Interviewer: On the SAM domain-containing protein from Euteleostomi, the surface the binder covers mixes aromatic rings with acidic and basic side chains, spread over helices and loops. These are the starting sequences.
Target: MQVSSCPAGSDRRDASRQSGRDPSSWTVEDVMQFVREADPQLGPHADLFRKHEIDGKALLLLRSDMMMKYMGLKLGPALKLSYHIDRLKQGKF
Starting nanobody: QVQLVESGGGLVQAGDSLRLSCAASGRLLLILAMGWFRQAPGKERERVASIKLFDGSTDYADSVKGRFTISRDNAKRTLYLQMNTLKPEDTAVYYCAAARLFEWKYWGQGTQVTVSS

Backbone model:
């Protein structure tokens, strides 16, 4: 039996109204805001995340090679974005 | 615009347990972690425990490992700190905090925990 998530159905109703708590639940717009706020110099690239429909789950799978190959980012921005995504995954505080 | 309100503090005896609650409200966009900090008189504020929203992983100060447990409600609006085997050294004001991106930006007003011998 495949159990995808025990409490997902019953608990999601209230969490969605507050939005943005788990990065995996971020909308494309939330991801764009993350890109703008993580580093002001990356703000011009936020529209690529809308173009490629990168929501939170996709963001967490994204690597610098993918950003360069499929999203057309140059090496510098791709590395900076990868750094912030890695910090997001590691949660260094 | 995140508001954090702690509750559950009080006076207890050494060896007792206590559970702190933190109600979070407002816009939680880009909040990546939540945690509990404490400050005893004349000391610097220190992190007690934290939980990452991405994977639920936790981190604890060495002084509380094995005695304190951080957790949150499935609706993710309430953060808890279960404090077992309390010691007089745990006496402090306990603060709930939330990290916007990588900065602990939002803080509650604190709840006093006093552990008598």
What does that surface offer, residue by residue?

Designer: W26, F34 and F93 supply the aromatic rings. D22, D30 and E37 carry negative charge, while R17, R21 and R87 carry positive charge. SAM domains commonly mediate contacts between proteins. The nanobody meets its target mainly through three loops, CDR1, CDR2 and CDR3, and I number both chains straight along the sequence. Every structure here is a model, and every effect on binding is a computed estimate that no experiment has tested. The starting design has no pose I can trust, so its contacts are unknown.

Interviewer: The first candidate is L32D/F102S, one swap in CDR1 and one in CDR3. Both trade a greasy side chain for a polar one. Does binding rise?

Designer: No, it is predicted to fall, so the starting design stays the working design. Neither the old nor the new residues have a reliable pose, so no contact explains the drop.

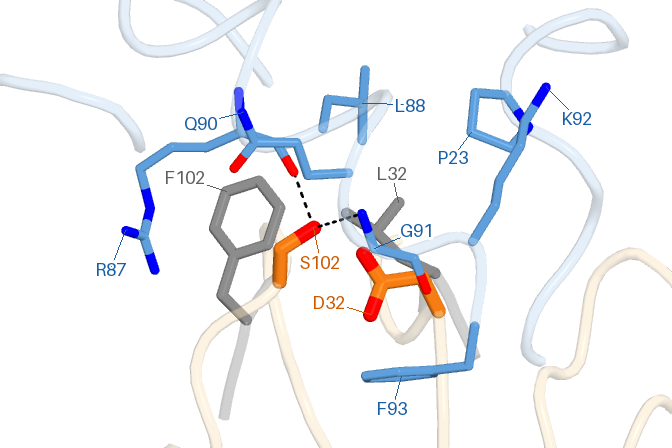
L32D and F102S, with the old side chains in gray, the new ones in orange and target residues including P23, R87, L88 and F93 in blue. Here and below, any dashes link polar atoms that lie close in one sampled model; a bond that most other predictions lack is treated as absent in the text.

Interviewer: Next is L32K/A33Q, side by side in CDR1, again with no trusted contacts beforehand. Does it improve or worsen binding to the target?

Designer: It worsens it, by prediction, and neither swap is kept. The candidate has no dependable pose either. I can only infer that a charge at position 32 may be unwelcome, since D and K both come with a loss, each alongside another swap.

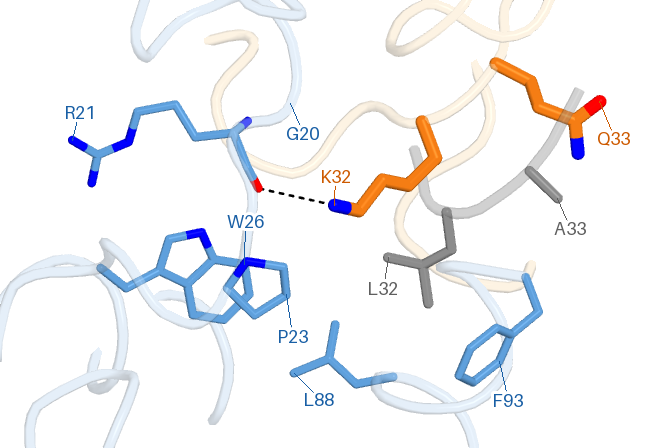
L32K and A33Q, with target residues including R21, P23, W26 and F93.

Interviewer: Now F54R/R100K. F54 is in CDR2 and R100 in CDR3, and their old contacts are unknown. How does this pair change affinity for the target?

Designer: It probably raises it, according to the model, and both swaps carry forward. The new working design has a usable pose. R54 lies against the target's D22 and P23, and K100 forms a salt bridge with the target's E37. The likely reason is charge: each basic side chain has an acidic neighbor. The two swaps arrive together, so I can't divide the credit.

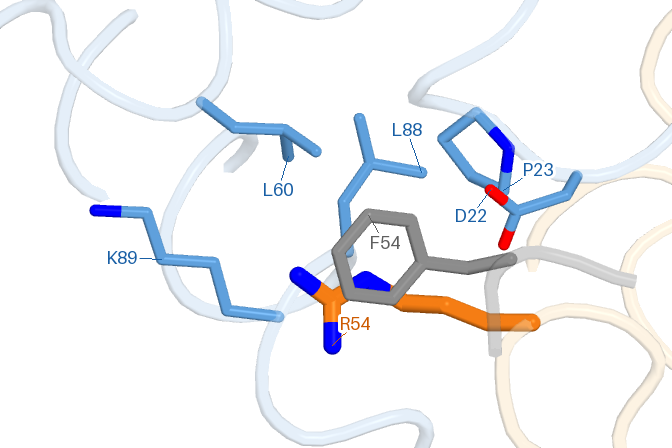
F54R, with target residues including D22, P23 and L88.

Interviewer: Two CDR3 neighbors change in L101F/F102E. In the working design, L101 rests on the target's F34 and E37, and F102 covers R87, L88 and F93. Is this candidate something I'd regret ordering, binding-wise?

Designer: Probably; predicted binding gets much worse, and the working design is unchanged. The candidate loses its reliable pose, so the contacts don't show which swap does the harm.

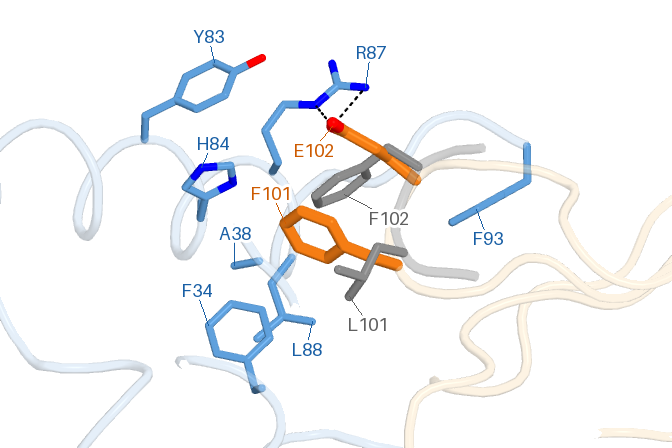
L101F and F102E, with target residues including F34, R87, L88 and F93.

Interviewer: L28T/L101F pairs a CDR1 swap with F at 101. L28 leans on the target's Q18, and L101 sits on F34 and E37 as before. Is it predicted to bind more strongly?

Designer: No, it appears to bind more weakly in the model, so both leucines stay. No clear pose emerges. L28T shrinks a greasy side chain and L101F enlarges one, and nothing here separates their effects.

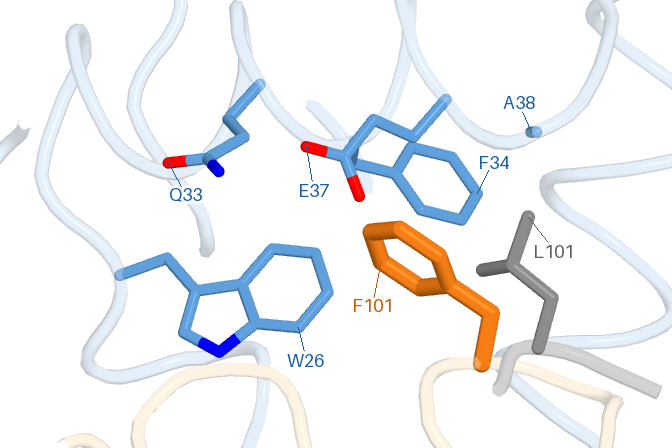
L101F, with target residues including W26, Q33, F34 and E37.

Interviewer: R27N/W104R touches CDR1 and CDR3. R27 makes no lasting contact with the target, and W104 only grazes F93. Would this leave binding unaffected?

Designer: No, predicted binding would drop sharply, and the pair is dropped. The pose is lost too. W104R gives up an aromatic ring near F93, which may matter, but such slight contacts don't account for so large a fall.

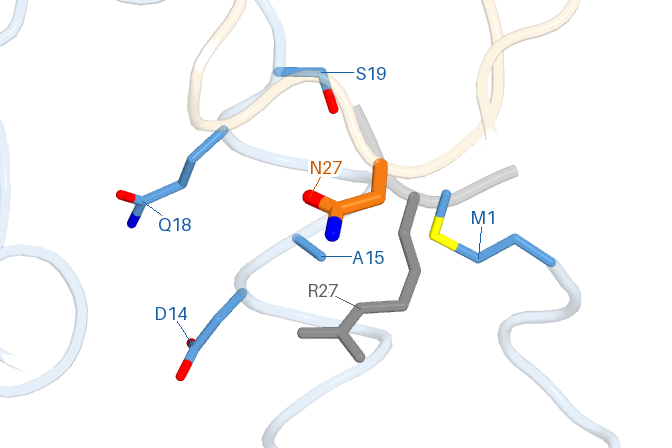
R27N, with target residues including D14, Q18 and S19.

Interviewer: With R54Y/L101F, the arginine gained earlier in CDR2 becomes a tyrosine. R54 sits against D22 and P23, while L101 covers F34 and E37. Does binding rise?

Designer: No, the prediction is that it falls, and R54 stays. The new residues have no firm placement. One plausible reason is that tyrosine lacks the positive charge that suits D22, though L101F changes at the same time.

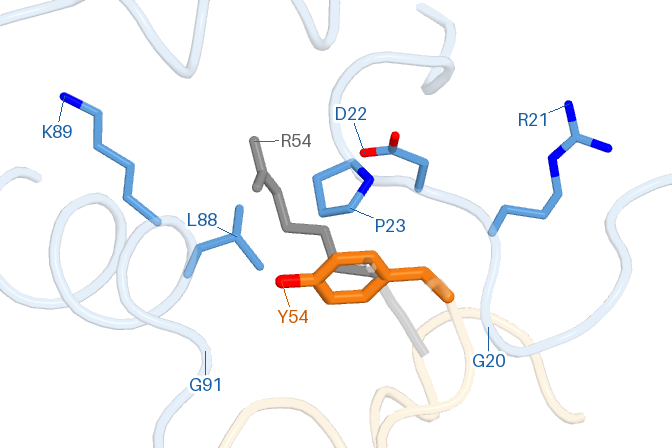
R54Y, with target residues including R21, D22, P23 and K89.

Interviewer: L30F/L101F puts a phenylalanine in both CDR1 and CDR3. L30 touches W26, Q33, F34 and E37, and L101 touches F34 and E37. Does the pair improve or worsen binding?

Designer: It improves it, by prediction, and both swaps join the working design. The binder shifts on the target. F30 now covers G20, W26, D30 and Q33, and its backbone hydrogen-bonds with the backbone of S19. F101 reaches W26 and Q33 as well as F34 and E37. Nearby, L32 gains contact with R21, and F102 with F34. Larger aromatic side chains probably suit the ground around W26 and F34. L101F appears in three losing candidates before this, so its value may depend on its partners.

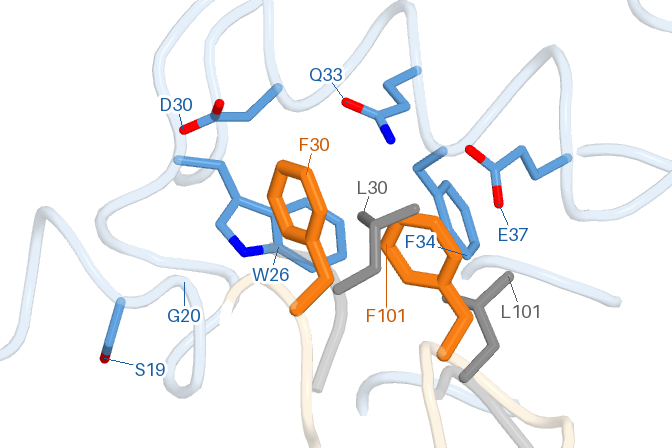
L30F and L101F, with target residues including W26, D30, Q33, F34 and E37.

Interviewer: F30A/A99I shrinks one residue in CDR1 and enlarges one in CDR3. F30 has the contacts you just described, and A99 sits on F93. How does affinity change?

Designer: It probably goes down, and by a lot in the model, so F30 and A99 remain. The pose is no longer dependable. Alanine is too small to replace the phenylalanine ring, which is a likely cause, but A99I may contribute.

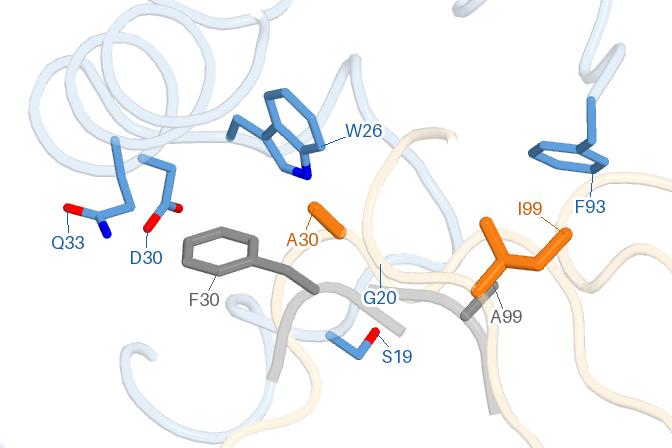
F30A and A99I, with target residues including G20, W26, D30, Q33 and F93.

Interviewer: R27S/F30S makes two serines in CDR1. R27 brushes Q18, and F30 spans G20, W26, D30 and Q33. Would I regret ordering it?

Designer: Probably; binding is predicted to get far worse, and the working design holds. No trustworthy pose remains. Serine is small and polar, so it likely gives up most of what F30 offers beside W26. R27 has little contact to lose.

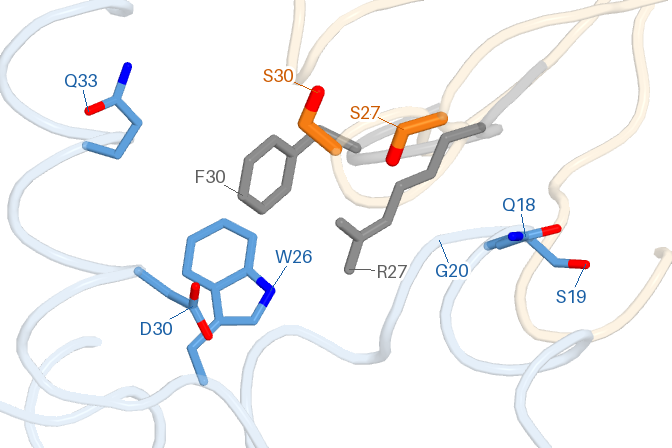
R27S and F30S, with target residues including Q18, W26, D30 and Q33.

Interviewer: F30L/L32I is a gentler change, keeping both CDR1 side chains greasy. F30 keeps its place by W26, and L32 lies on R21 and F93. Is it predicted to bind more strongly?

Designer: No, it appears to bind far more weakly in the model, and neither swap is adopted. The pose is lost again. Leucine is greasy but has no aromatic ring, which may be what position 30 needs. L32I could share the blame.

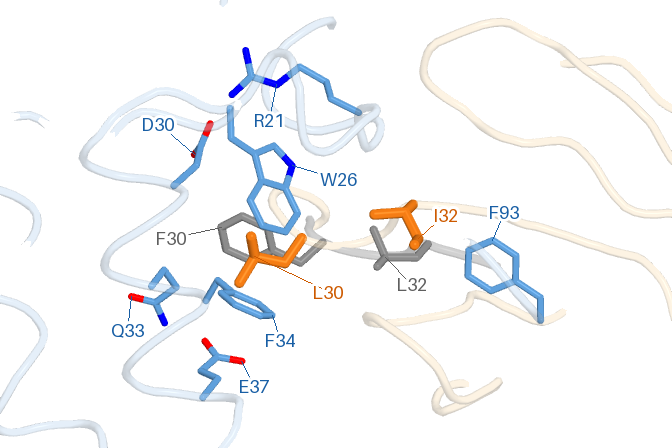
F30L and L32I, with target residues including R21, W26, Q33 and F93.

Interviewer: K100S/F102L returns to CDR3. K100 holds its salt bridge with E37, and F102 covers F34, R87, L88 and F93. Would binding be unaffected?

Designer: No, it would drop steeply by prediction, so K100 and F102 stay. The candidate has no clear pose. Serine carries no charge and can't keep the salt bridge with E37, which is a reasonable suspect, although F102L isn't tested separately.

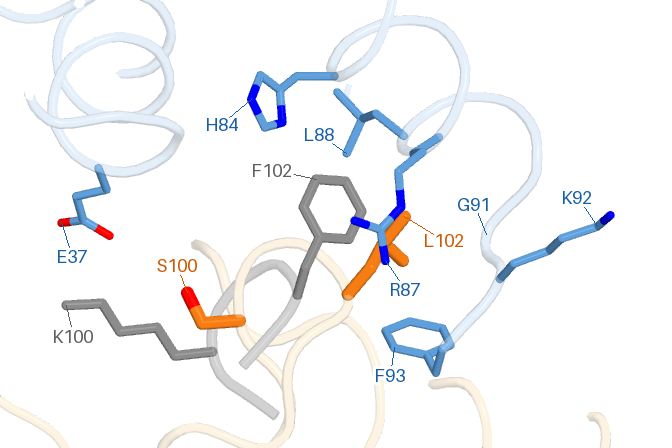
K100S and F102L, with target residues including E37, R87, L88 and F93.

Interviewer: F102E/E103K exchanges a ring for an acid and an acid for a base, again in CDR3. F102 has the contacts just listed, and E103 makes no steady contact. Does binding rise?

Designer: Yes, it is predicted to rise by a wide margin, and both swaps carry forward. E102 hydrogen-bonds to H84 and lies against R87, while its backbone also hydrogen-bonds to R87. The K103 side chain hydrogen-bonds to the backbone of E37 and A38. Elsewhere, R47 and S50 gain contact with F93, while F30 loses its backbone bond with S19. The new charges probably suit their surroundings, acid near R87 and base near E37. F102E loses when paired with L101F earlier, so its benefit seems to depend on context.

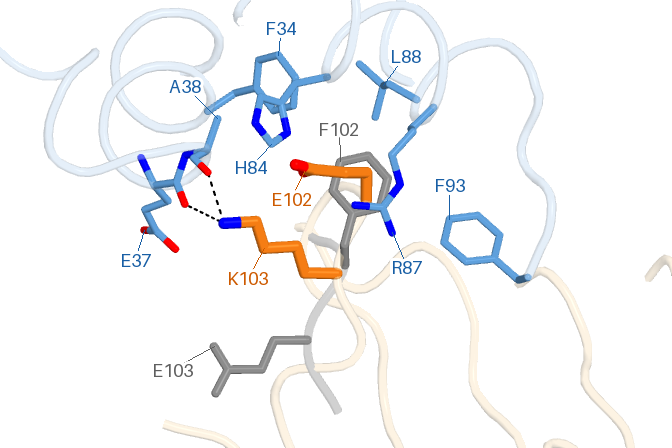
F102E and E103K, with target residues including E37, A38, H84 and R87.

Interviewer: L28H/A99F changes CDR1 and CDR3. L28 has no lasting contact now, and A99 rests on F93. Does it improve or worsen binding?

Designer: It worsens it, and the predicted loss is large, so neither swap is kept. This time the pose is readable. H28 just brushes S19, and F99 stays against F93, but R47 and S50 lose their contacts there. The bigger ring at 99 may crowd them out.

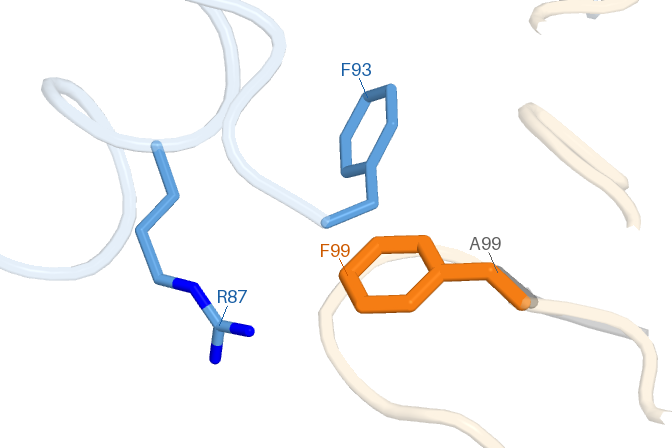
A99F, with the target's R87 and F93.

Interviewer: F101R/E102L alters two CDR3 residues gained earlier. F101 covers W26, Q33, F34 and E37, and E102 bonds to H84 and lies on R87. How does affinity change?

Designer: It probably falls, again by a large predicted margin, and F101 and E102 stay. There is no reliable pose to inspect. Arginine lacks the aromatic ring that sits by W26 and F34, and that is a likely cost. The loss of acid at 102 may add to it.

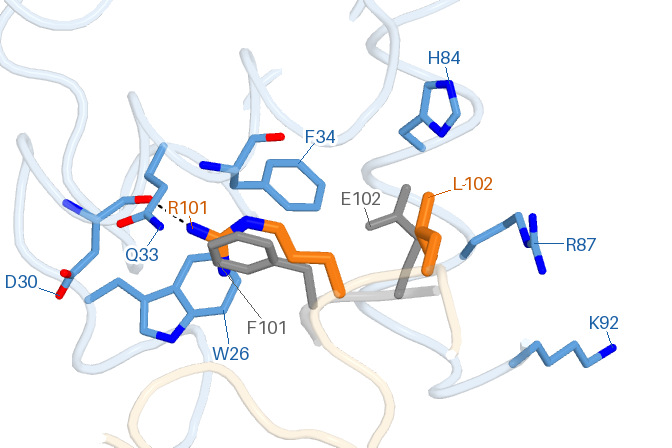
F101R and E102L, with target residues including W26, F34, H84 and R87.

Interviewer: I31W/A99F brings phenylalanine back at 99, beside a CDR1 swap. I31 grazes R21, and A99 sits on F93. Is it one to regret?

Designer: Probably; predicted binding is far worse, and the working design doesn't change. The binder shifts. W31 gains a backbone hydrogen bond with G20, and F99 keeps F93, but F30 loses G20, L32 loses R21 and R47 loses F93. Size at 99 is again a plausible cause, though I31W clouds it.

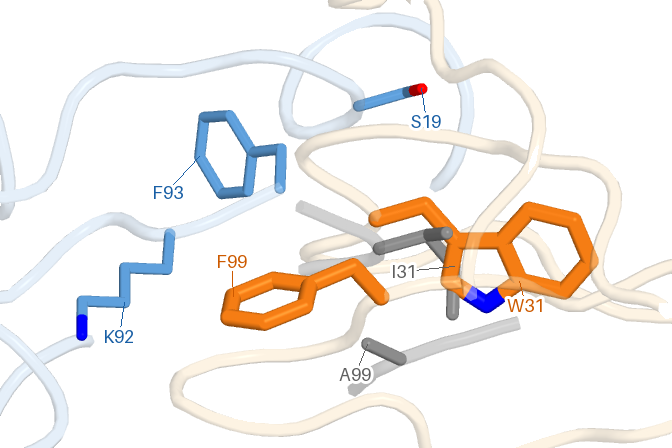
I31W and A99F, with the target's S19, K92 and F93.

Interviewer: L29W/A33N stays within CDR1. L29 skims R17 and G20, and A33 rests on F93. Does it look like a stronger binder?

Designer: No, it appears much weaker in the model, and both swaps are left out. The pose is not dependable. Asparagine is larger and more polar than alanine, which may not suit the spot beside F93, but L29W can't be ruled out as the cause.

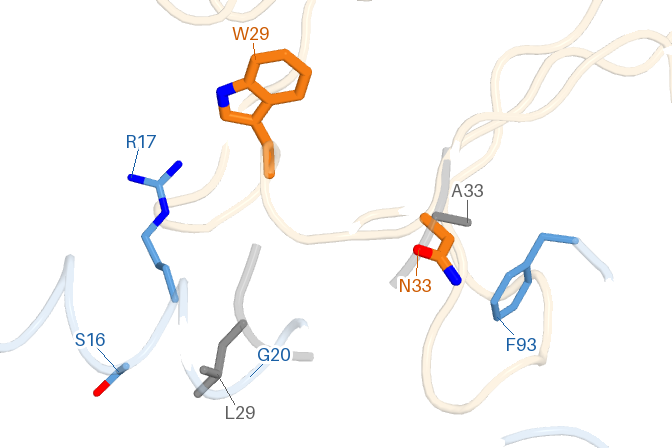
L29W and A33N laid onto the earlier design's pose, with the target's S16, R17, G20 and F93.

Interviewer: Which design comes out best overall?

Designer: The one carrying L30F, F54R, R100K, L101F, F102E and E103K. It is predicted to bind far better than the start, with a confident modelled interface.
Final design: QVQLVESGGGLVQAGDSLRLSCAASGRLLFILAMGWFRQAPGKERERVASIKLRDGSTDYADSVKGRFTISRDNAKRTLYLQMNTLKPEDTAVYYCAAAKFEKWKYWGQGTQVTVSS

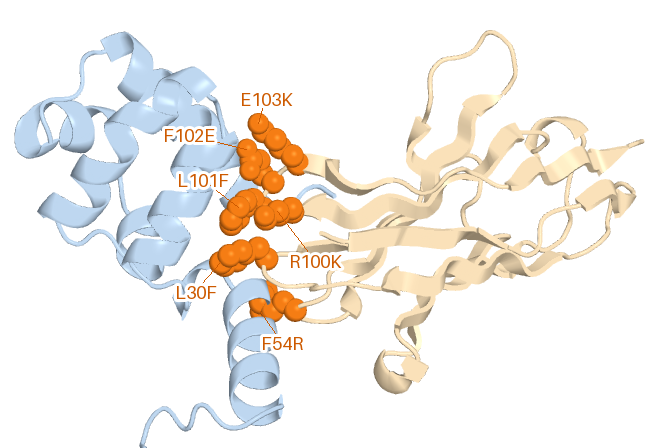
The whole final complex, with the target in pale blue, the binder in pale orange and the changed side chains as orange spheres.

Interviewer: So what does this target want from a binder?

Designer: The predictions favor aromatic side chains at 30 and 101, facing W26, Q33 and their neighbors. At 30, A, S and L all come with large losses, each beside another swap. At 101, F pays off only once F30 is present, and R fails alongside E102L.

They favor positive charge facing the acidic patches. R54 lies by D22, K100 and K105 form salt bridges with E37, and K103 holds the backbone of E37 and A38. An acid at 102 suits H84 and R87, at least with K103 beside it.

F93 needs a close fit. A33 and A99 are small and rest on it, along with L32 and W104, while R47 and S50 hydrogen-bond to its backbone. K52 does the same with G91. I'd avoid bulk at 99, where I and F both coincide with large losses, and larger polar residues at 33. I'd also leave L32 alone, since D, K and I all accompany losses. Those cautions come from paired swaps, so they remain tentative. One spot to watch is R72, which sits close to the target's R21 with the same charge.